# Editing a nanobody against a DUF86 domain protein

The target is a DUF86 domain-containing protein from Chloroflexota, possibly a single domain of the full protein. All structures and binding outcomes described here are computed, not measured.

Target sequence: MGEGVKALDAGYLELIKRLVDRLERLSADSTYAHHASGLRGSLLRNIGHIEAGIEVNTTELDQLVEYGFEILRQAAREIGAKR

Starting nanobody sequence: QVQLQESGGGLEQPGGSLRLSCATSGVITSSTPMGWYRQAPGKQRELVATFVSESFTDYADFVEGRFTISRDNAKNTVYLQMNGLRPEDTAVYYCHAFRLRLRSGEIYEYWGQGTQVTVSS

This is the structural model for those sequences.
Amino acid sequence: MGEGVKALDAGYLELIKRLVDRLERLSADSTYAHHASGLRGSLLRNIGHIEAGIEVNTTELDQLVEYGFEILRQAAREIGAKR
Amino acid sequence: QVQLQESGGGLEQPGGSLRLSCATSGVITSSTPMGWYRQAPGKQRELVATFVSESFTDYADFVEGRFTISRDNAKNTVYLQMNGLRPEDTAVYYCHAFRLRLRSGEIYEYWGQGTQVTVSS
């Protein structure tokens, strides 16, 4: 599929960057911090490719983004359950 | 309706093996990230492993290479191969699927009913 750049608009790229920032801000004590670190690396590589004009696998990128939001949700639940 | 059905739990001795299966139905597709969580009595549910894509699988640190997540797309089934079982692996294991529709913000989250894994000395 050669539609990766066309399917990615400035809004989506900004969403991915905000997701990366939120993943970075997870507490080191969270059980999700390790997962966030690995995922953040993959998202950053995709951001770099997009900004360099290199085609990305958009299906996989969407999967990574979904997983990132799952991680943030579960980390929030972890905090709530401890309280 | 979407259903996640776990199987393969049971009683094992330390060092033993189990393979958990999660059969999916409904709108869950081969592109949907799926994973396994576990919850021991008195503890918070924690992520064990996630199959995100063919090139991205993720594991908790405590797995230490002992478990392997995989997907058989023809059977719409996700597996967790558990080797080197330890008493601390004792928990209910839940299959999990998560979808986010980015444009609407709608979240679809599915949990199985759980399968018990017990590792005794």

Residues are numbered sequentially along each chain, not by an antibody numbering scheme.

The starting nanobody lies across a largely helical surface. In CDR2, Val52 and Phe56 cover the target's Leu64 and Tyr67, Ser53 and Ser55 hydrogen-bond to target Glu60, and Asp58 bonds to target His35 and Tyr67. CDR1 touches target Gln63, while CDR3 runs along the target's charged Glu66, Glu70, Arg73 and Arg77. Framework residues reach target Tyr32, His34 and Gln74.

Each variant is compared with the parent, meaning the best design so far. Edits are always to the nanobody.

## Glutamate at 107

Glutamate in place of Ile107, in CDR3, is predicted to strengthen binding. Isoleucine merely rests against target Arg73, whereas glutamate forms a salt bridge with it, probably a better use of a positively charged neighbor. This variant becomes the parent.

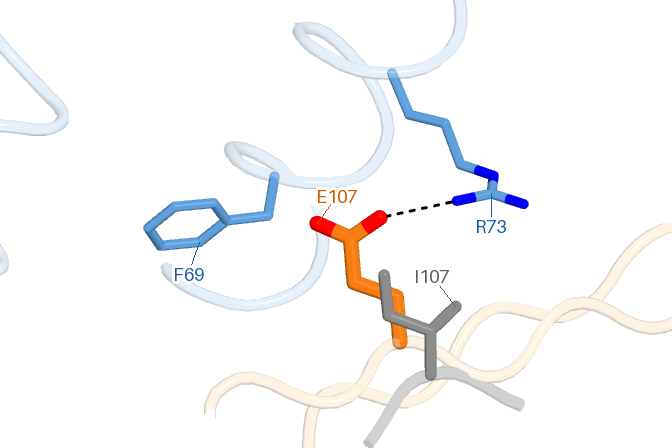
Glutamate in place of Ile107 near target Phe69 and Arg73, with the old side chain gray, the new one orange and target residues blue. Dashes in these pictures mark polar contacts in a single prediction; the text follows the consensus of the predictions, so the two can differ.

## Isoleucine at 52, phenylalanine at 58, glutamine at 107

With isoleucine in place of Val52, phenylalanine in place of Asp58 and glutamine in place of Glu107, predicted binding is greatly reduced. Ile52 loses touch with target Leu64. Phe58 lies against target His35 and Tyr67 but cannot replace aspartate's hydrogen bonds, and neutral Gln107 only grazes target Arg73. Any of these losses could contribute, and the parent stays.

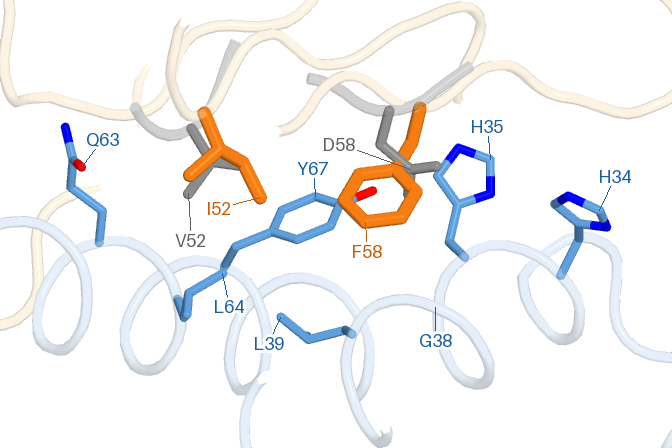
Phenylalanine in place of Asp58 and isoleucine in place of Val52, with target His35, Leu39, Gln63, Leu64 and Tyr67.

## Histidine at 100

Histidine in place of Leu100, in CDR3, leaves predicted binding essentially unchanged. Both residues lean on target Phe69 and bond to target Glu66 through their backbone, an interaction that needs no particular side chain. Leucine is retained.

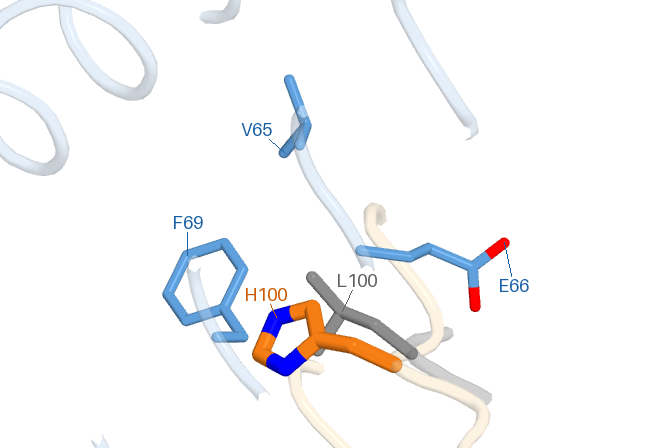
Histidine in place of Leu100, with target Val65, Glu66 and Phe69.

## Serine at 29, threonine at 31, aspartate at 101

Serine in place of Thr29, threonine in place of Ser31 and aspartate in place of Arg101 together improve predicted binding. In CDR1, Thr31 keeps the backbone hydrogen bond to target Gln63 and adds close contact with that residue and target Thr59. Positions 29 and 101 have no lasting target contact before or after, and the nanobody's Arg99 loses its salt bridge to target Glu66. Threonine's extra methyl group may help, but its effect is not isolated. All three edits are carried forward.

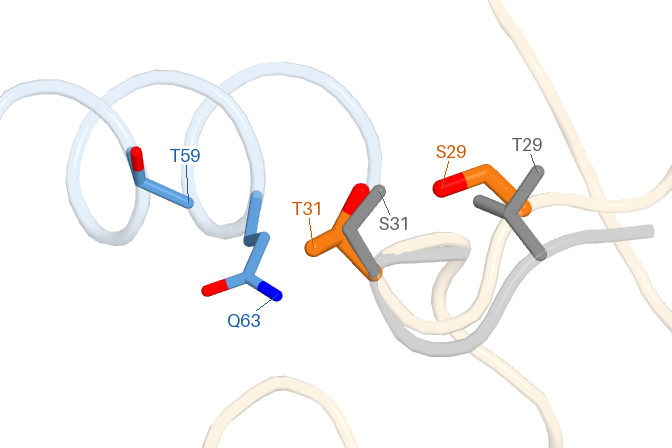
Threonine in place of Ser31 and serine in place of Thr29, with target Thr59 and Gln63.

## Glutamine at 102

Predicted binding is about the same with glutamine in place of Leu102. This CDR3 position still rests on target Tyr12, and the amide adds hydrogen bonds to target Tyr12 and Asp62. Those bonds may only repay the cost of taking polar groups out of water. The parent keeps leucine.

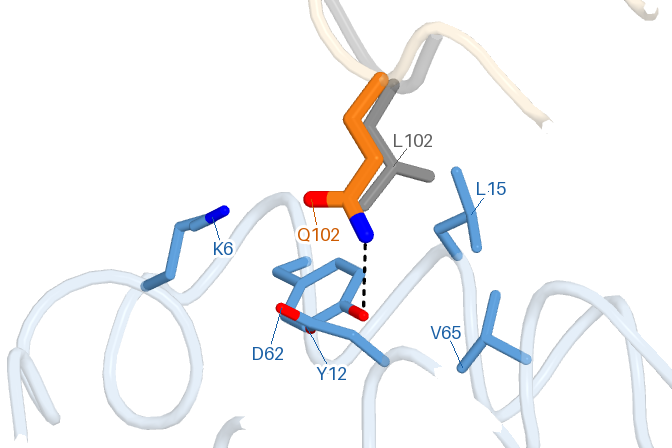
Glutamine in place of Leu102, with target Lys6, Tyr12, Leu15, Asp62 and Val65.

## Aspartate at 55, methionine at 58

Aspartate in place of Ser55 and methionine in place of Asp58 are predicted to weaken binding sharply. Asp55 puts a negative charge beside target Glu60, where serine offered a hydrogen bond. Met58 still touches target His35 and Tyr67 but bonds to neither. Both CDR2 edits plausibly cost something, and both are discarded.

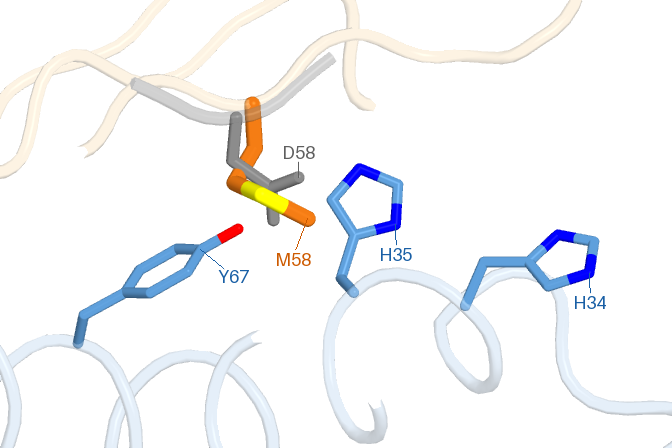
Methionine in place of Asp58, with target His34, His35 and Tyr67.

## Leucine at 31

Leucine in place of Thr31 reduces predicted binding. Threonine's contacts with target Thr59 and Gln63 disappear, including the backbone hydrogen bond, and leucine finds no steady partner. The nanobody's Thr32 bonds to target Gln63 instead, while its Pro33 shifts toward target Tyr67, suggesting that leucine displaces the loop. Threonine stays.

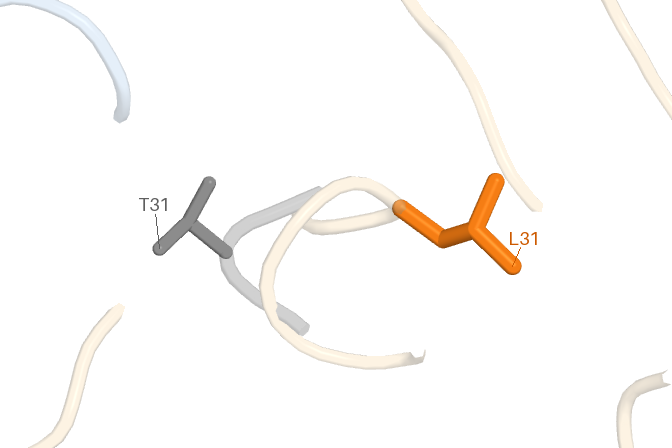
Leucine in place of Thr31, with the old binder laid onto the new pose and no target residue close enough to draw.

## Isoleucine at 107

Isoleucine in place of Glu107 is predicted to weaken binding. The salt bridge to target Arg73 reverts to simple contact, and the nanobody's Glu109 now sits near the like-charged target Glu70. This reversal supports the earlier preference for glutamate over isoleucine, and the parent stands.

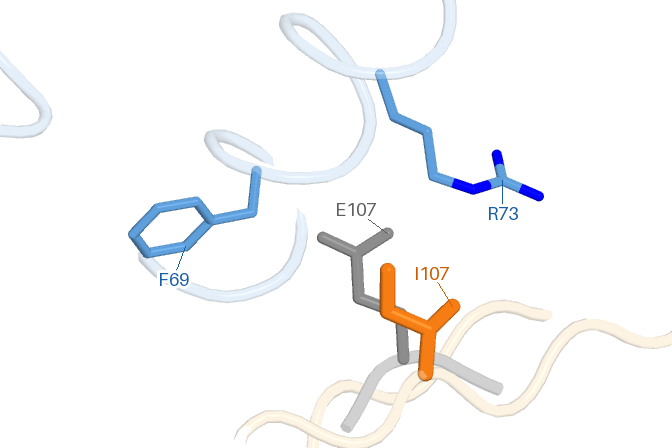
Isoleucine in place of Glu107, with target Phe69 and Arg73.

## Tyrosine at 50, methionine at 96, histidine at 109

Predicted binding falls steeply with tyrosine in place of Thr50, methionine in place of His96 and histidine in place of Glu109. In the parent, Thr50 touches target Tyr67, His96 bonds to target Glu70, and Glu109 pairs with target Arg73 and Arg77. The variant cannot be placed reliably on the target, so its contacts offer no explanation, although removing the polar partners of charged residues is a plausible cause. It is set aside.

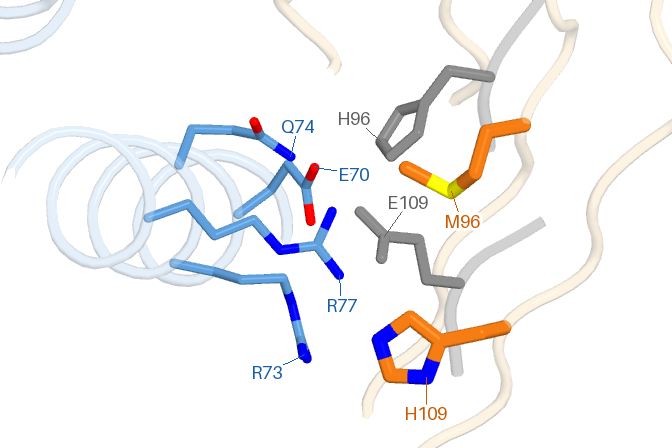
Histidine in place of Glu109 and methionine in place of His96, with target Glu70, Arg73, Gln74 and Arg77.

## Histidine at 98, tyrosine at 99, glutamine at 107

Histidine in place of Phe98, tyrosine in place of Arg99 and glutamine in place of Glu107 greatly reduce predicted binding. Phe98 spans target Glu66, Phe69, Glu70 and Arg73, but the smaller histidine reaches only Glu70. Position 99 skims target Glu66 either way, and Gln107 trades the salt bridge to target Arg73 for a hydrogen bond. The backbone bond from the nanobody's Leu100 also goes, suggesting a looser CDR3. None of the edits is kept.

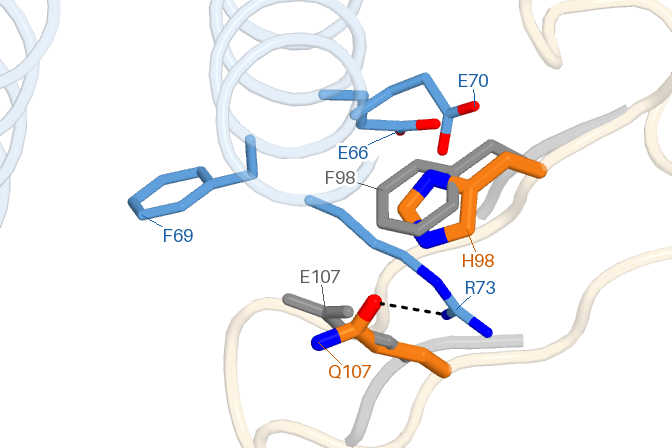
Histidine in place of Phe98 and glutamine in place of Glu107, with target Glu66, Phe69, Glu70 and Arg73.

## Serine at 33, tyrosine at 50, valine at 100

With serine in place of Pro33, tyrosine in place of Thr50 and valine in place of Leu100, predicted binding is effectively unchanged. Ser33 makes less contact with target Gln63 than proline does, and Tyr50 stays against target Tyr67. Val100 still meets target Phe69 but loses the backbone bond to target Glu66. New contacts from the nanobody's Ser53 and Leu102 may compensate. Tyrosine can apparently be accommodated at 50, at least in this combination, but the parent is retained.

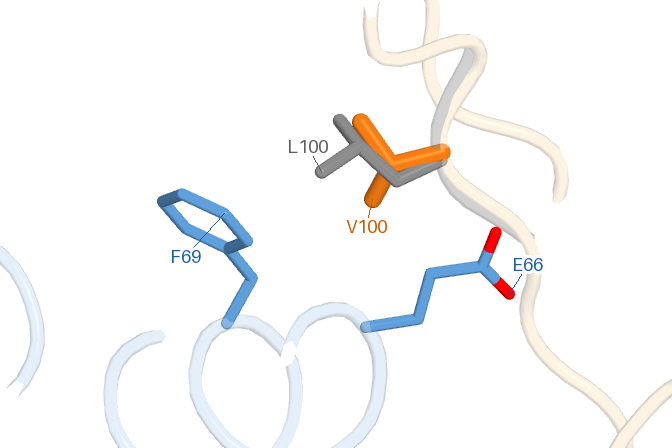
Valine in place of Leu100, with target Glu66 and Phe69.

## Asparagine at 53, tyrosine at 107

Asparagine in place of Ser53 and tyrosine in place of Glu107 are predicted to strengthen binding. Serine bonds to target Glu60, while the longer asparagine links that residue's backbone to target Gln63. Tyr107 gives up the salt bridge but lies against target Arg73 and Glu70, hydrogen-bonding to the latter. The nanobody's Arg99 also regains its salt bridge to target Glu66, though CDR1 loses some contact. Either edit could supply the gain, and both enter the parent.

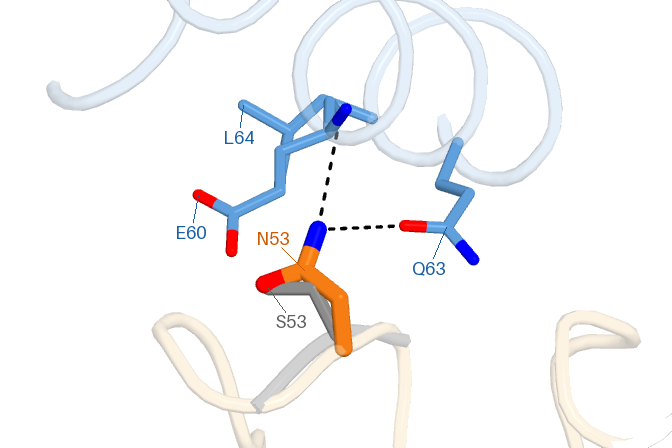
Asparagine in place of Ser53, with target Glu60, Gln63 and Leu64.

## Tyrosine at 52

Tyrosine in place of Val52 causes a large drop in predicted binding. Valine nestles among target Gln63, Leu64 and Tyr67, where an aromatic ring probably lacks room. That remains an inference, since the variant has no dependable modelled position on the target. Valine is kept.

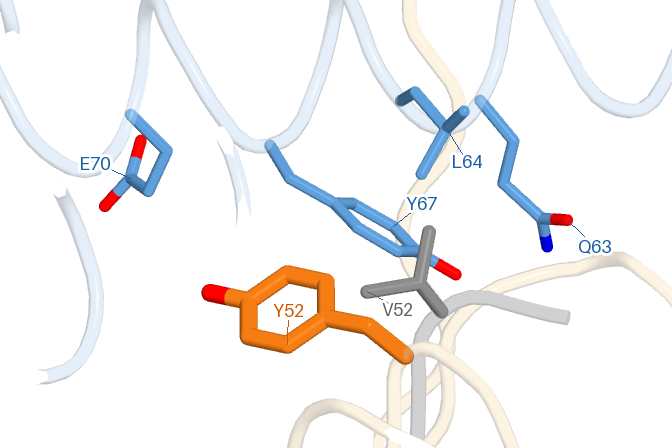
Tyrosine in place of Val52, with target Gln63, Leu64, Tyr67 and Glu70.

## Aspartate at 50

Predicted binding is much reduced by aspartate in place of Thr50. Both residues touch and hydrogen-bond to target Tyr67, so the local contacts do not explain the drop. Burying a charge may be costly where uncharged threonine and tyrosine are tolerated, and the nanobody's Leu100 also loses its backbone bond to target Glu66. The parent stays.

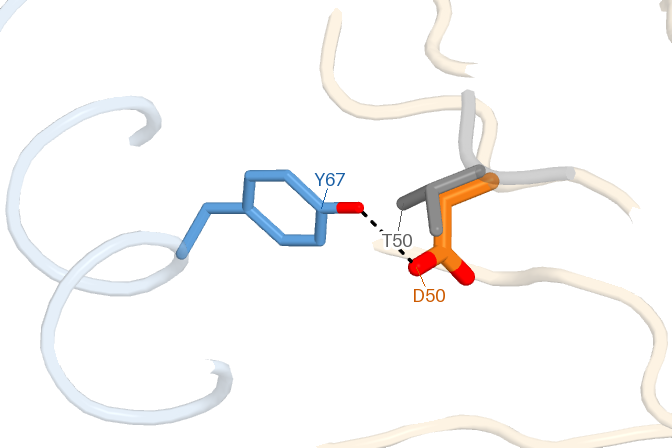
Aspartate in place of Thr50, with target Tyr67.

## Aspartate at 53, arginine at 55, asparagine at 58

Aspartate in place of Asn53, arginine in place of Ser55 and asparagine in place of Asp58 are predicted to weaken binding greatly. The original residues bond to target Glu60, Gln63, His35 and Tyr67. No trustworthy arrangement emerges for the variant, so the cause is uncertain, but changing charge at all three positions could disrupt this CDR2 network. The edits are dropped.

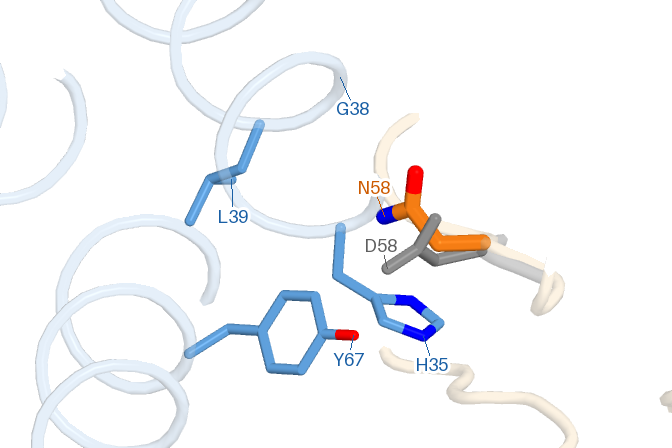
Asparagine in place of Asp58, with the variant laid onto the earlier design's pose beside target His35, Gly38, Leu39 and Tyr67.

## Arginine at 31, serine at 53, isoleucine at 107

Arginine in place of Thr31, serine in place of Asn53 and isoleucine in place of Tyr107 sharply reduce predicted binding. Arg31 keeps the backbone bond to target Gln63 and touches target Thr59. Ser53 loses asparagine's bond to target Gln63, Ile107 loses tyrosine's hold on target Glu70, and the Arg99 salt bridge to target Glu66 breaks. The two returns to starting residues may account for the result, though arginine could contribute. The parent is retained.

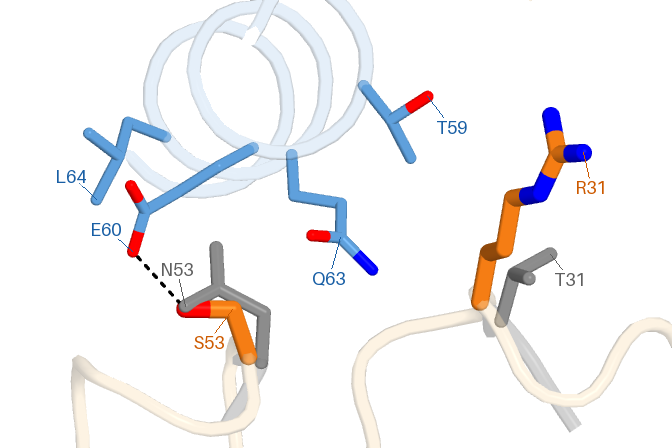
Serine in place of Asn53 and arginine in place of Thr31, with target Thr59, Glu60, Gln63 and Leu64.

## Threonine at 58, tryptophan at 98

With threonine in place of Asp58 and tryptophan in place of Phe98, predicted binding is far weaker. Thr58 preserves the hydrogen bonds to target His35 and Tyr67 but lacks aspartate's charge and its snug contact with the tyrosine. Trp98 loses touch with target Glu66. The nanobody's Asn53 and Leu100 also lose hydrogen bonds, suggesting a wider shift that cannot be assigned to either edit. Neither is kept.

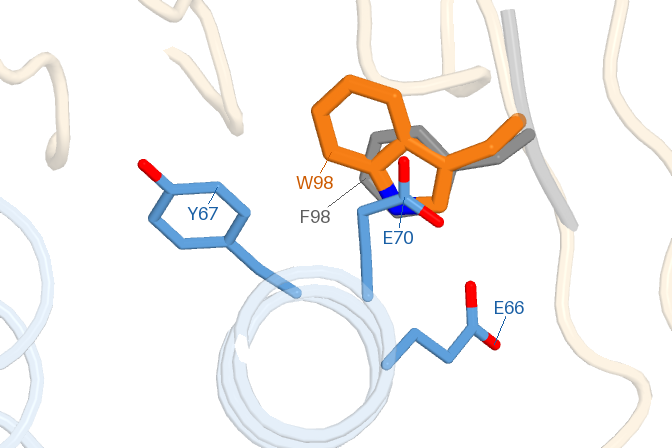
Tryptophan in place of Phe98, with target Glu66, Tyr67 and Glu70.

## The final design and what the target wants

The best design carries Ser29, Thr31, Asn53, Asp101 and Tyr107. Its predicted binding is greatly improved over the start, and its interface is modelled with confidence.

Final nanobody sequence: QVQLQESGGGLEQPGGSLRLSCATSGVISSTTPMGWYRQAPGKQRELVATFVNESFTDYADFVEGRFTISRDNAKNTVYLQMNGLRPEDTAVYYCHAFRLDLRSGEYYEYWGQGTQVTVSS

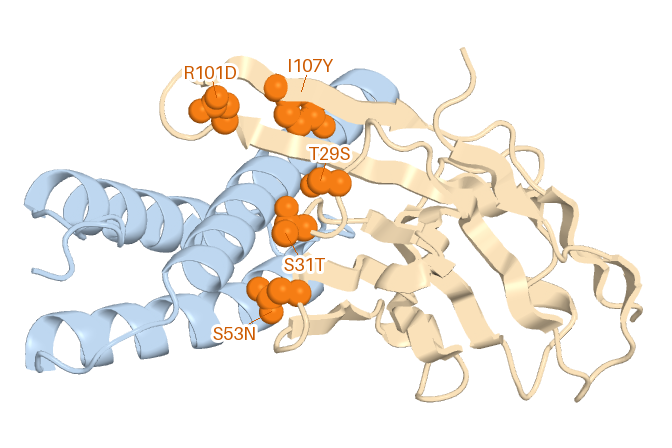
The final complex, with the target pale blue, the binder pale orange and side chains that differ from the start as orange spheres.

The predictions favor a close-fitting CDR2 around target Tyr67: an uncharged residue at 50, compact valine at 52 and the unedited Phe56 over target Leu39 and Leu64. Around these, they favor neutral hydrogen-bonding side chains, Asn53 and Ser55, facing target Glu60, and Asp58 facing target His35 and Tyr67. Every variant replacing Asp58 fares much worse, although each also carries other edits. In CDR1, threonine suits position 31 better than leucine.

In CDR3, the predictions favor Phe98 against target Glu66 and Glu70, with Arg99 and Glu109 meeting opposite charges. Position 107 does better with a polar partner for target Arg73 or Glu70 than with isoleucine: glutamate on its own, or tyrosine alongside Asn53. Positions 100 and 102 tolerate the substitutions tried. The clearest things to avoid are a bulky ring at 52 and a negative charge at 50, and, less certainly, acidic side chains facing target Glu60.